Client: The site on this cytochrome subunit of sulfide dehydrogenase, from an unclassified Candidatus Kentron, mixes nonpolar helical surface with acidic and basic side chains. How can a 64-residue minibinder suit both the greasy and the charged parts?

The target sequence: MKRTIGLLLLFTILGAGESHCAEILYSVLADGCGGCHGTKGVSAPHMPSIAGLNKDYLRTIMLQYKTDERSSTIMGRLARGYTDAQIDALASYFAAQTWVSPRQEVDQRLVRRGEKIHRDKCEMCHKDGGRYMDAKTPRLAGQAIAHLGIVLDEYRDEERRVVNKYMKKLMKKIRSKDVEALANFYASQR

The starting binder: MLEKLPRFRRIRAEILLGQYRDLVRRNADPEFQREVYDEARRFIVRHGVSPDDFEAAVEMWLSQ

Predicted starting complex, target first:
Amino acid sequence: MKRTIGLLLLFTILGAGESHCAEILYSVLADGCGGCHGTKGVSAPHMPSIAGLNKDYLRTIMLQYKTDERSSTIMGRLARGYTDAQIDALASYFAAQTWVSPRQEVDQRLVRRGEKIHRDKCEMCHKDGGRYMDAKTPRLAGQAIAHLGIVLDEYRDEERRVVNKYMKKLMKKIRSKDVEALANFYASQR
Amino acid sequence: MLEKLPRFRRIRAEILLGQYRDLVRRNADPEFQREVYDEARRFIVRHGVSPDDFEAAVEMWLSQ
């Protein structure tokens, strides 16, 4: 009787410990991101939420920061502190989190204007009101409005290295006031 | 000072100044502090804020 109870406890502890240790290691690695990107990648209004984005998209963006192919101030320096394997683990962890669209104040007139621009110029790639995502296309729906506006405006900035040349060409044709309309539209989408 | 900038440029400027302040407060690597300061200066000044107004903004943000 005592031997059988001891074996069950050892099996329970070993099984729980192995799965729990792996989960702790990934969550500890990811905790350093939470200071800016929020707990589990669910951000507050000024930083991009990264929870639930496509794994290959997240991995590619981090590698582009690490190699300085993508312009940054903080993210490039942070990315250079991780191995490629650690970047892959971070991408896997955040891709597994649930996307949460925060409540944000939007201007409804700009939302309607942005919806028109989205349908006319953006919907082919950013499908489903910006909810669509794949390895090359991030979700835009429900993203932080400040992040949306900054990134869209930065595609129009000749001094910023941006990797997606198609987005750069398209955004050069978008006026500054239309950037605000697009940011309000995507922020309003859930 | 920064309120003259269009909304998203103002928010970007505030993020850059906040990043610089945080690096200074943590006594981060001096080259890293310089990189963020120089990026903030280039961005803010090229979008129409005078160098003197930029320096005043830096001083204000460091005091917070």

Consultant: Its first helix sets F8 against target I145, A146, G149, I150, V179, E180 and A183, while binder R7, R9 and R12 pair with nearby acids. Its second helix places F32 on target I74 and R77. All the structures here are computed models, and every outcome is a prediction drawn from them.

Client: What happens with P to G at binder position 6 and R to K at position 12?

Consultant: The pair is predicted to strengthen binding and becomes the current lead. Loop position 6 makes no lasting contact either way. Like arginine, K12 rests on target I150 and forms a salt bridge with E154, near the like-charged R160. These contacts don't explain the gain, and neither substitution can be credited alone.

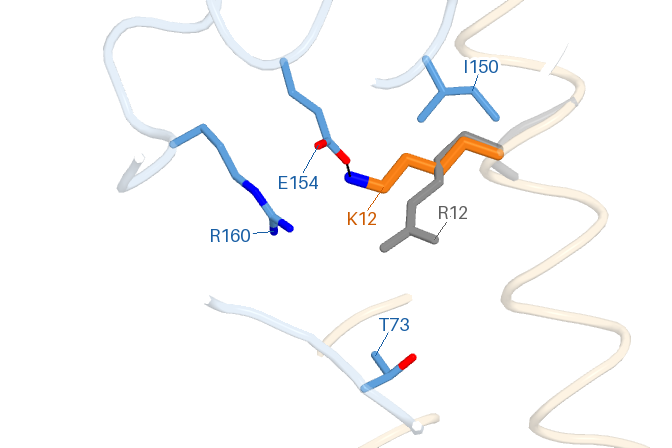
R to K at position 12 near target I150, E154 and R160, with the old side chain gray, the new one orange and target residues blue. Dashes in these pictures mark polar contacts in a single prediction; only those that persist from model to model count as bonds in the text.

Client: From there, F to L at position 8 with I to P at position 11?

Consultant: The calculation strongly disfavors this variant, which has no reliable placement. In the lead, F8 covers the nonpolar patch and I11 touches target A146 and I150. Leucine may cover too little, and proline may disrupt the first helix.

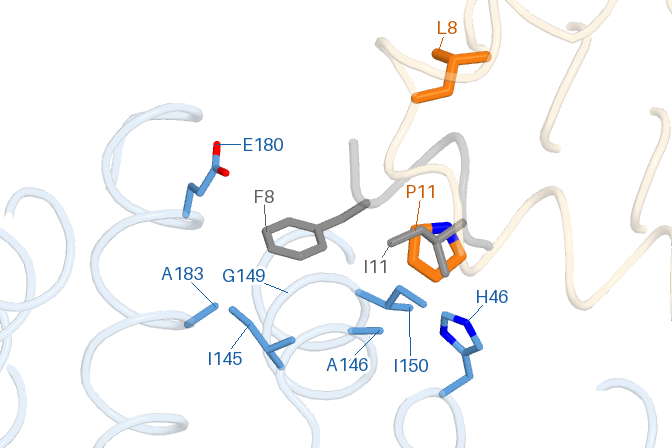
F to L at position 8 and I to P at position 11, overlaid on the earlier pose near target I145, A146 and I150.

Client: And E to L at position 39?

Consultant: It is a poorer predicted binder. Leucine still leans on target T73 but cannot keep glutamate's salt bridge with R160. Binder Q19 also loses its hydrogen bond to T73, so either polar loss could contribute.

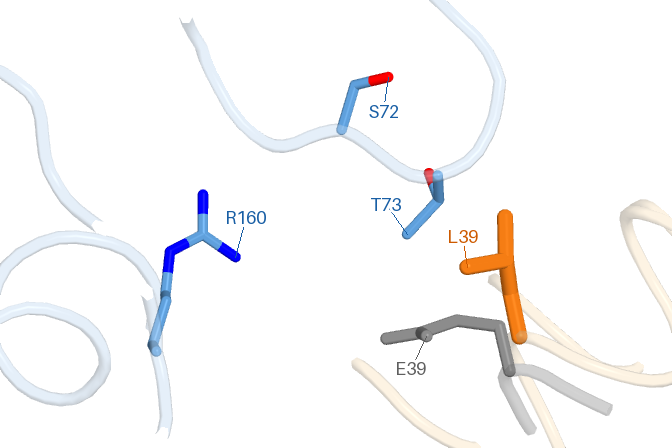
E to L at position 39, with target S72, T73 and R160.

Client: What about W to F at position 61?

Consultant: Predicted binding is essentially unchanged, and the lead stays. Neither ring on this third helix consistently reaches the target.

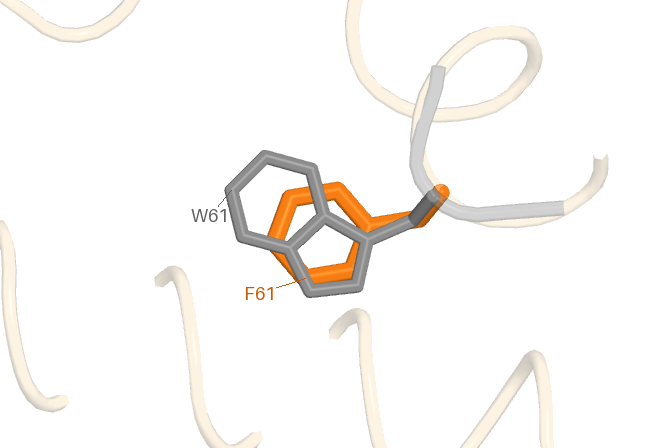
W to F at position 61, with no target residue close enough to draw.

Client: Suppose we combine F to T at position 8 and F to I at position 32?

Consultant: That is predicted to weaken binding greatly, and the binder's position becomes uncertain. Aromatic rings leave both the patch around target I150 and the surface of I74 and R77. Smaller, branched side chains probably cover these less well, though their effects can't be separated.

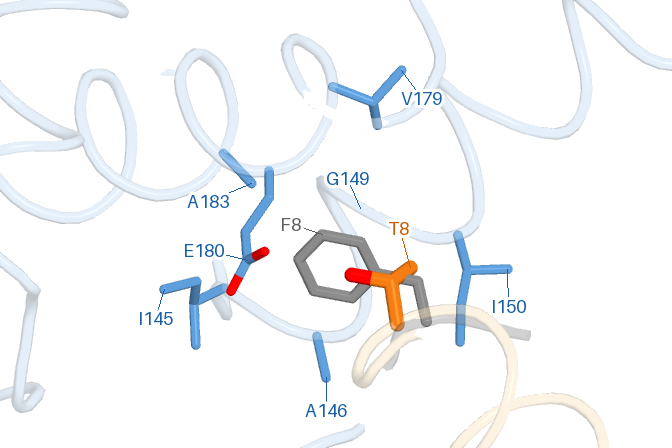
F to T at position 8, with target I145, I150, V179 and neighbors.

Client: How about R to H at position 9 and E to Y at position 31?

Consultant: This is a far poorer predicted binder, with no dependable docking. R9 lies against target D153 and pairs with its charge, a job that shorter, mostly neutral histidine may do poorly. E31 only grazes target R77, but tyrosine could share the blame.

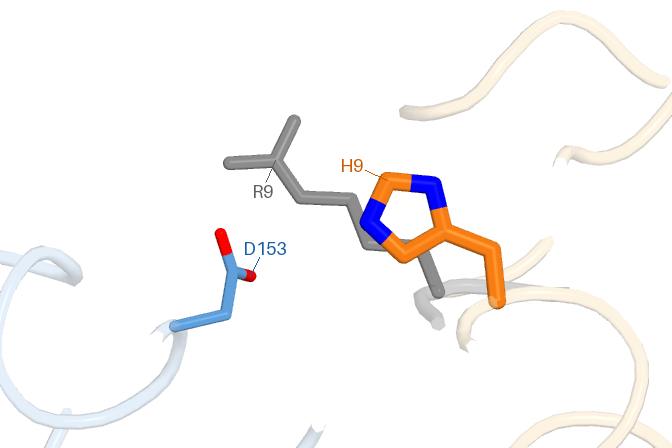
R to H at position 9, beside target D153.

Client: What of R to M at position 7 with F to Y at position 32?

Consultant: The variant is heavily disfavored by the calculation. Methionine touches target E180 but loses arginine's salt bridge. On the second helix, Y32 keeps target R77 and gives up I74, while binder F8 slips off target I150. Both charge pairing and nonpolar packing suffer.

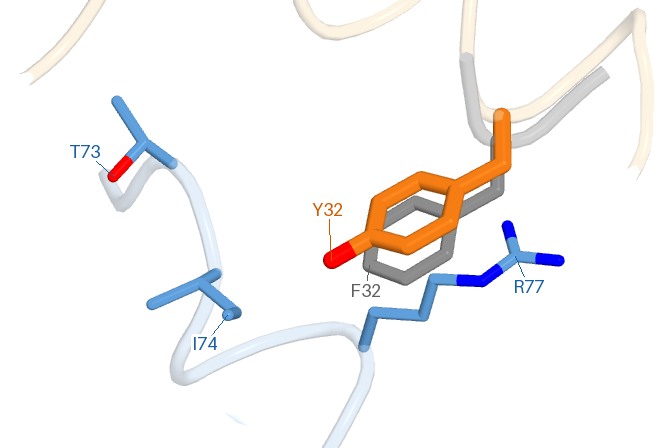
F to Y at position 32, with target T73, I74 and R77.

Client: And R to K at position 9 with Q to F at position 19?

Consultant: Together they are predicted to weaken binding. Lysine retains the salt bridge to target D153 without arginine's packing. F19 still meets target I74 but cannot hydrogen-bond to T73, and binder F32 loses I74, perhaps crowded by the new ring.

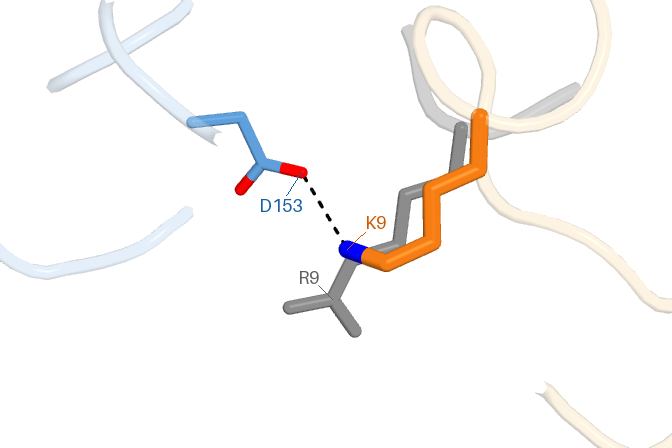
R to K at position 9, beside target D153.

Client: How do F to Y at position 8 and R to N at position 46 fare?

Consultant: They give a much poorer predicted binder. Y8 holds target A146, G149 and E180 but loses I145, I150, V179 and A183, suggesting that its hydroxyl suits this patch badly. On the second helix, neutral N46 forfeits salt bridges to target D157 and E159, barely brushing the latter. Either substitution could dominate.

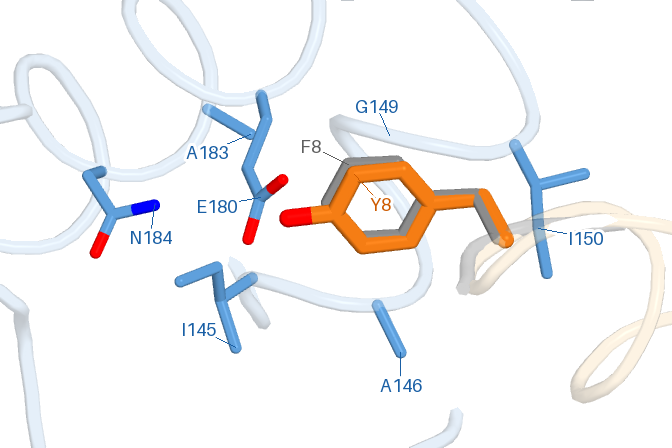
F to Y at position 8, with target A146, G149, E180 and neighbors.

Client: What about F to W at position 8 and I to V at position 15?

Consultant: The calculation disfavors the pair. Tryptophan keeps much of the patch but loses target V179 and A183, and binder I11 leaves target A146, so the larger ring may sit less snugly. Shorter V15, on the same helix, hardly reaches target M47, where isoleucine rests.

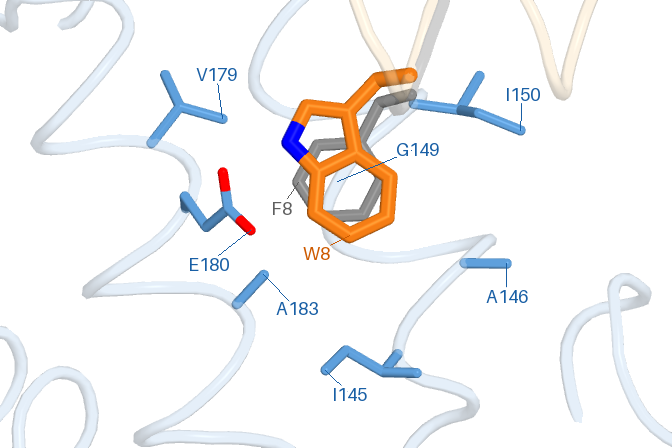
F to W at position 8, with target I145, V179, A183 and neighbors.

Client: And Y to K at position 37?

Consultant: The prediction stays about level, so the lead is kept. Although on the second helix, this position has no persistent target contact with either side chain.

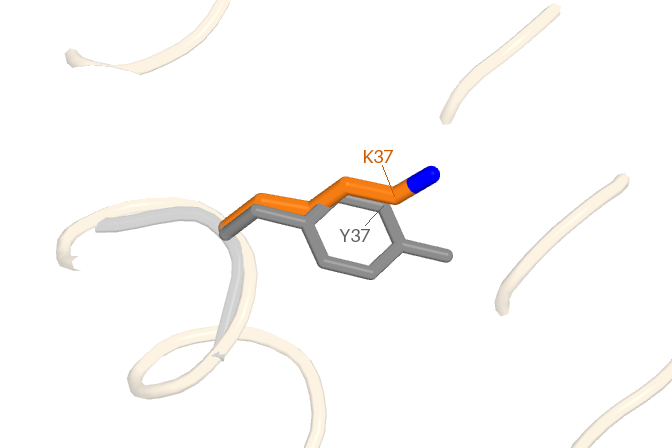
Y to K at position 37, with no target residue near enough to show.

Client: What does F to Q at position 8 do?

Consultant: It is predicted to weaken binding sharply, leaving no trustworthy arrangement of the complex. This substitution comes alone, so it isolates position 8. A polar amide presumably cannot replace a flat hydrophobic ring against the target's isoleucines, valine and alanines.

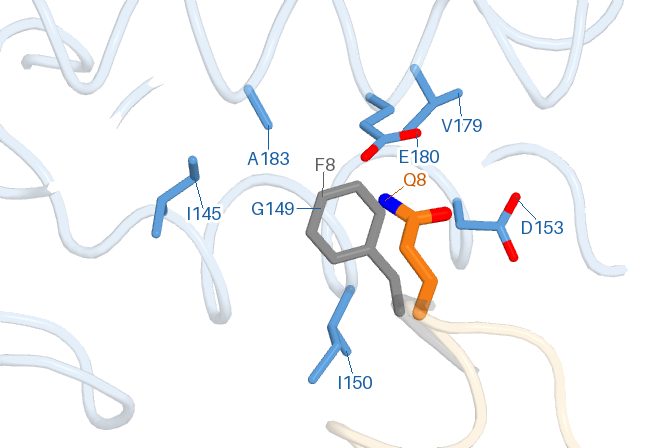
F to Q at position 8, with target I145, I150, V179 and neighbors.

Client: And K to Q at position 12?

Consultant: That makes a poorer predicted binder. Glutamine still contacts target I150 but loses the salt bridge with E154, and binder R46 loses its bridge to target E159. Positive charge here seems worthwhile despite nearby target R160.

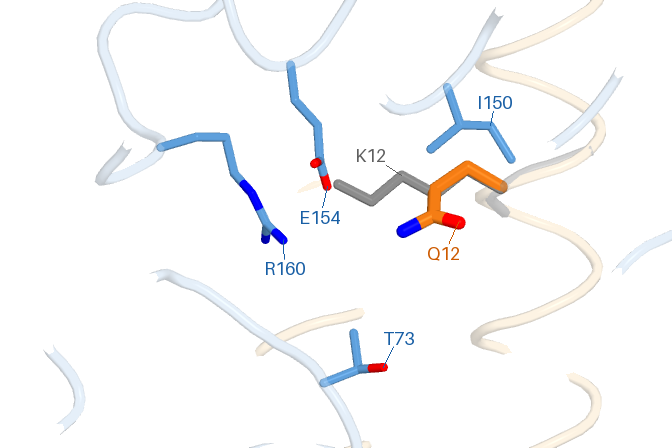
K to Q at position 12, with target I150, E154 and R160.

Client: What about F to K at position 8?

Consultant: Lysine is strongly disfavored by the calculation, and no convincing binding position emerges. Despite the acids nearby, phenylalanine's contacts are mostly nonpolar, and burying a charge among them is probably costly.

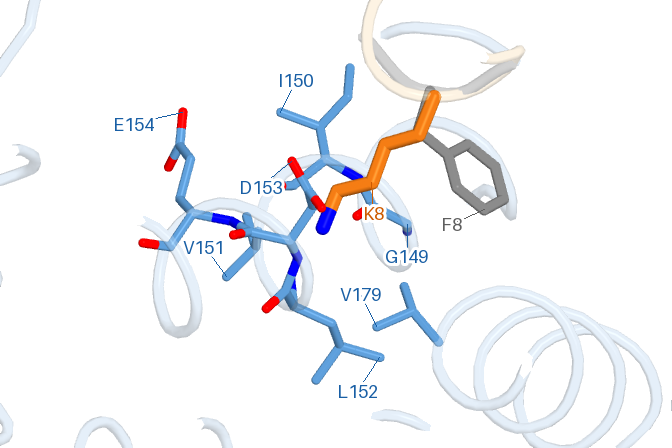
F to K at position 8, overlaid on the earlier pose near target G149, I150 and D153.

Client: How about L to V at position 16 with E to Y at position 31?

Consultant: The combination is predicted to weaken binding. V16 stays on target T73, while Y31 loses glutamate's glancing contact with R77. Binder E35 gains a salt bridge to target R80, but binder E39 loses its bridge to R160. The contacts point to no single cause.

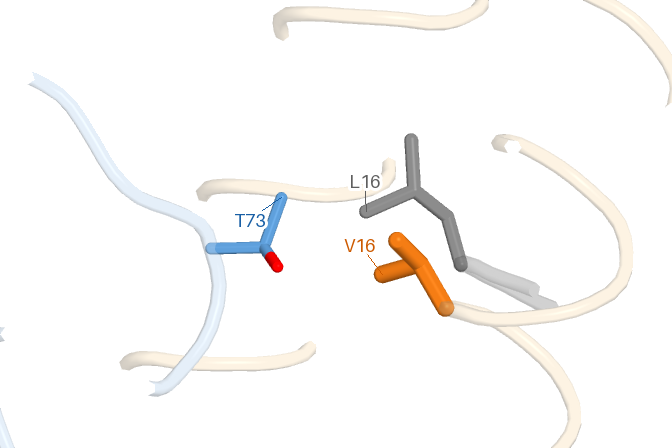
L to V at position 16, beside target T73.

Client: And F to W at position 32?

Consultant: It is favored by the calculation and becomes the current lead. Tryptophan preserves the packing on target I74 and R77 and adds a hydrogen bond to the T73 backbone, which its indole NH can donate. That plausibly outweighs the loss of the salt bridge between binder R46 and target E159.

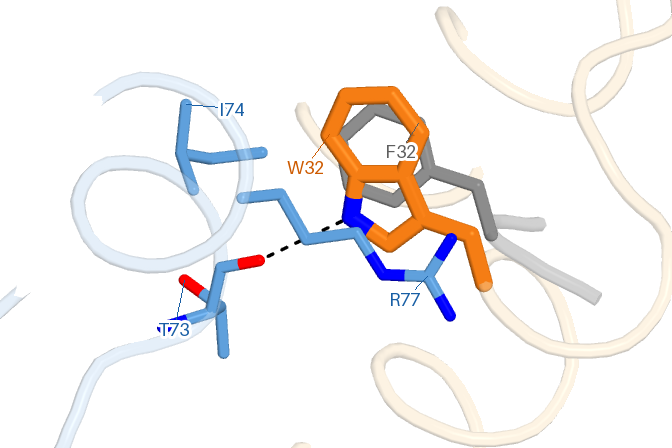
F to W at position 32, with target T73, I74 and R77.

Client: From that lead, N to G at position 27 and F to Y at position 43?

Consultant: This is a better predicted binder, and both substitutions are kept. Loop position 27 has no regular target contact before or after. On the second helix, Y43 settles against target E158, which phenylalanine does not reliably reach. That may help, though glycine could also contribute.

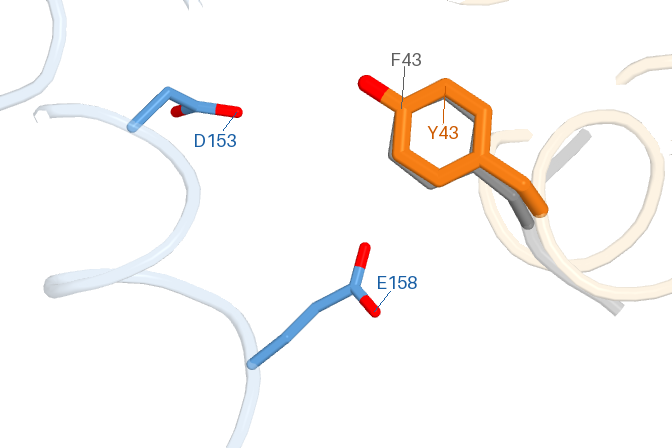
F to Y at position 43, with target D153 and E158.

Client: Which design is best overall?

Consultant: That last variant is a far better predicted binder than the start, with a confidently modeled interface. It carries G6, K12, G27, W32 and Y43.

Its sequence: MLEKLGRFRRIKAEILLGQYRDLVRRGADPEWQREVYDEARRYIVRHGVSPDDFEAAVEMWLSQ

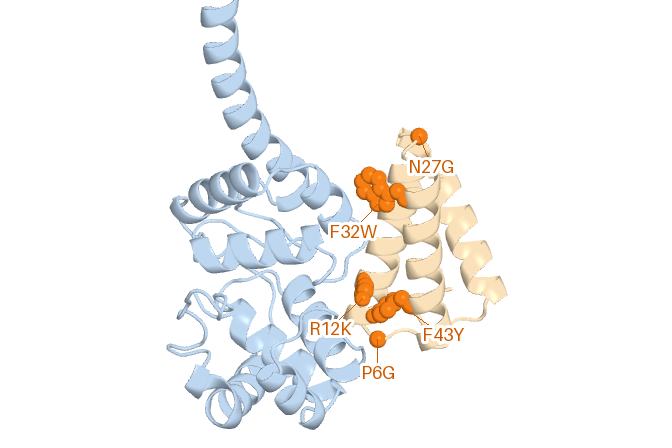
The whole final complex, with the target pale blue, the binder pale orange and side chains differing from the start as orange spheres.

Client: So what does this target want from a binder?

Consultant: The predictions favor two aromatic anchors. Binder position 8 suits phenylalanine on the patch around target I145, I150 and V179, with I11 alongside. Position 32 suits tryptophan, which combines packing on target I74 and R77 with a backbone hydrogen bond.

Around these, they favor complementary charges: binder R7 with target E180, R9 with D153 and D157, K12 with E154, R42 with E158, R46 with D157, and binder D29 and E35 with target R77. Binder Q19 and H47 hydrogen-bond to target T73 and D157 respectively, and binder Y43 rests on target E158. Of these surrounding positions, only 12 is varied alone. Binder E39 is preferred to leucine, although its bridge to target R160 is absent from the final model.

The predictions argue against polar or charged replacements at position 8, where even other rings fare poorly in the pairs tried, and against neutralizing position 12. Positions 37 and 61 tolerate their substitutions but offer no computed gain.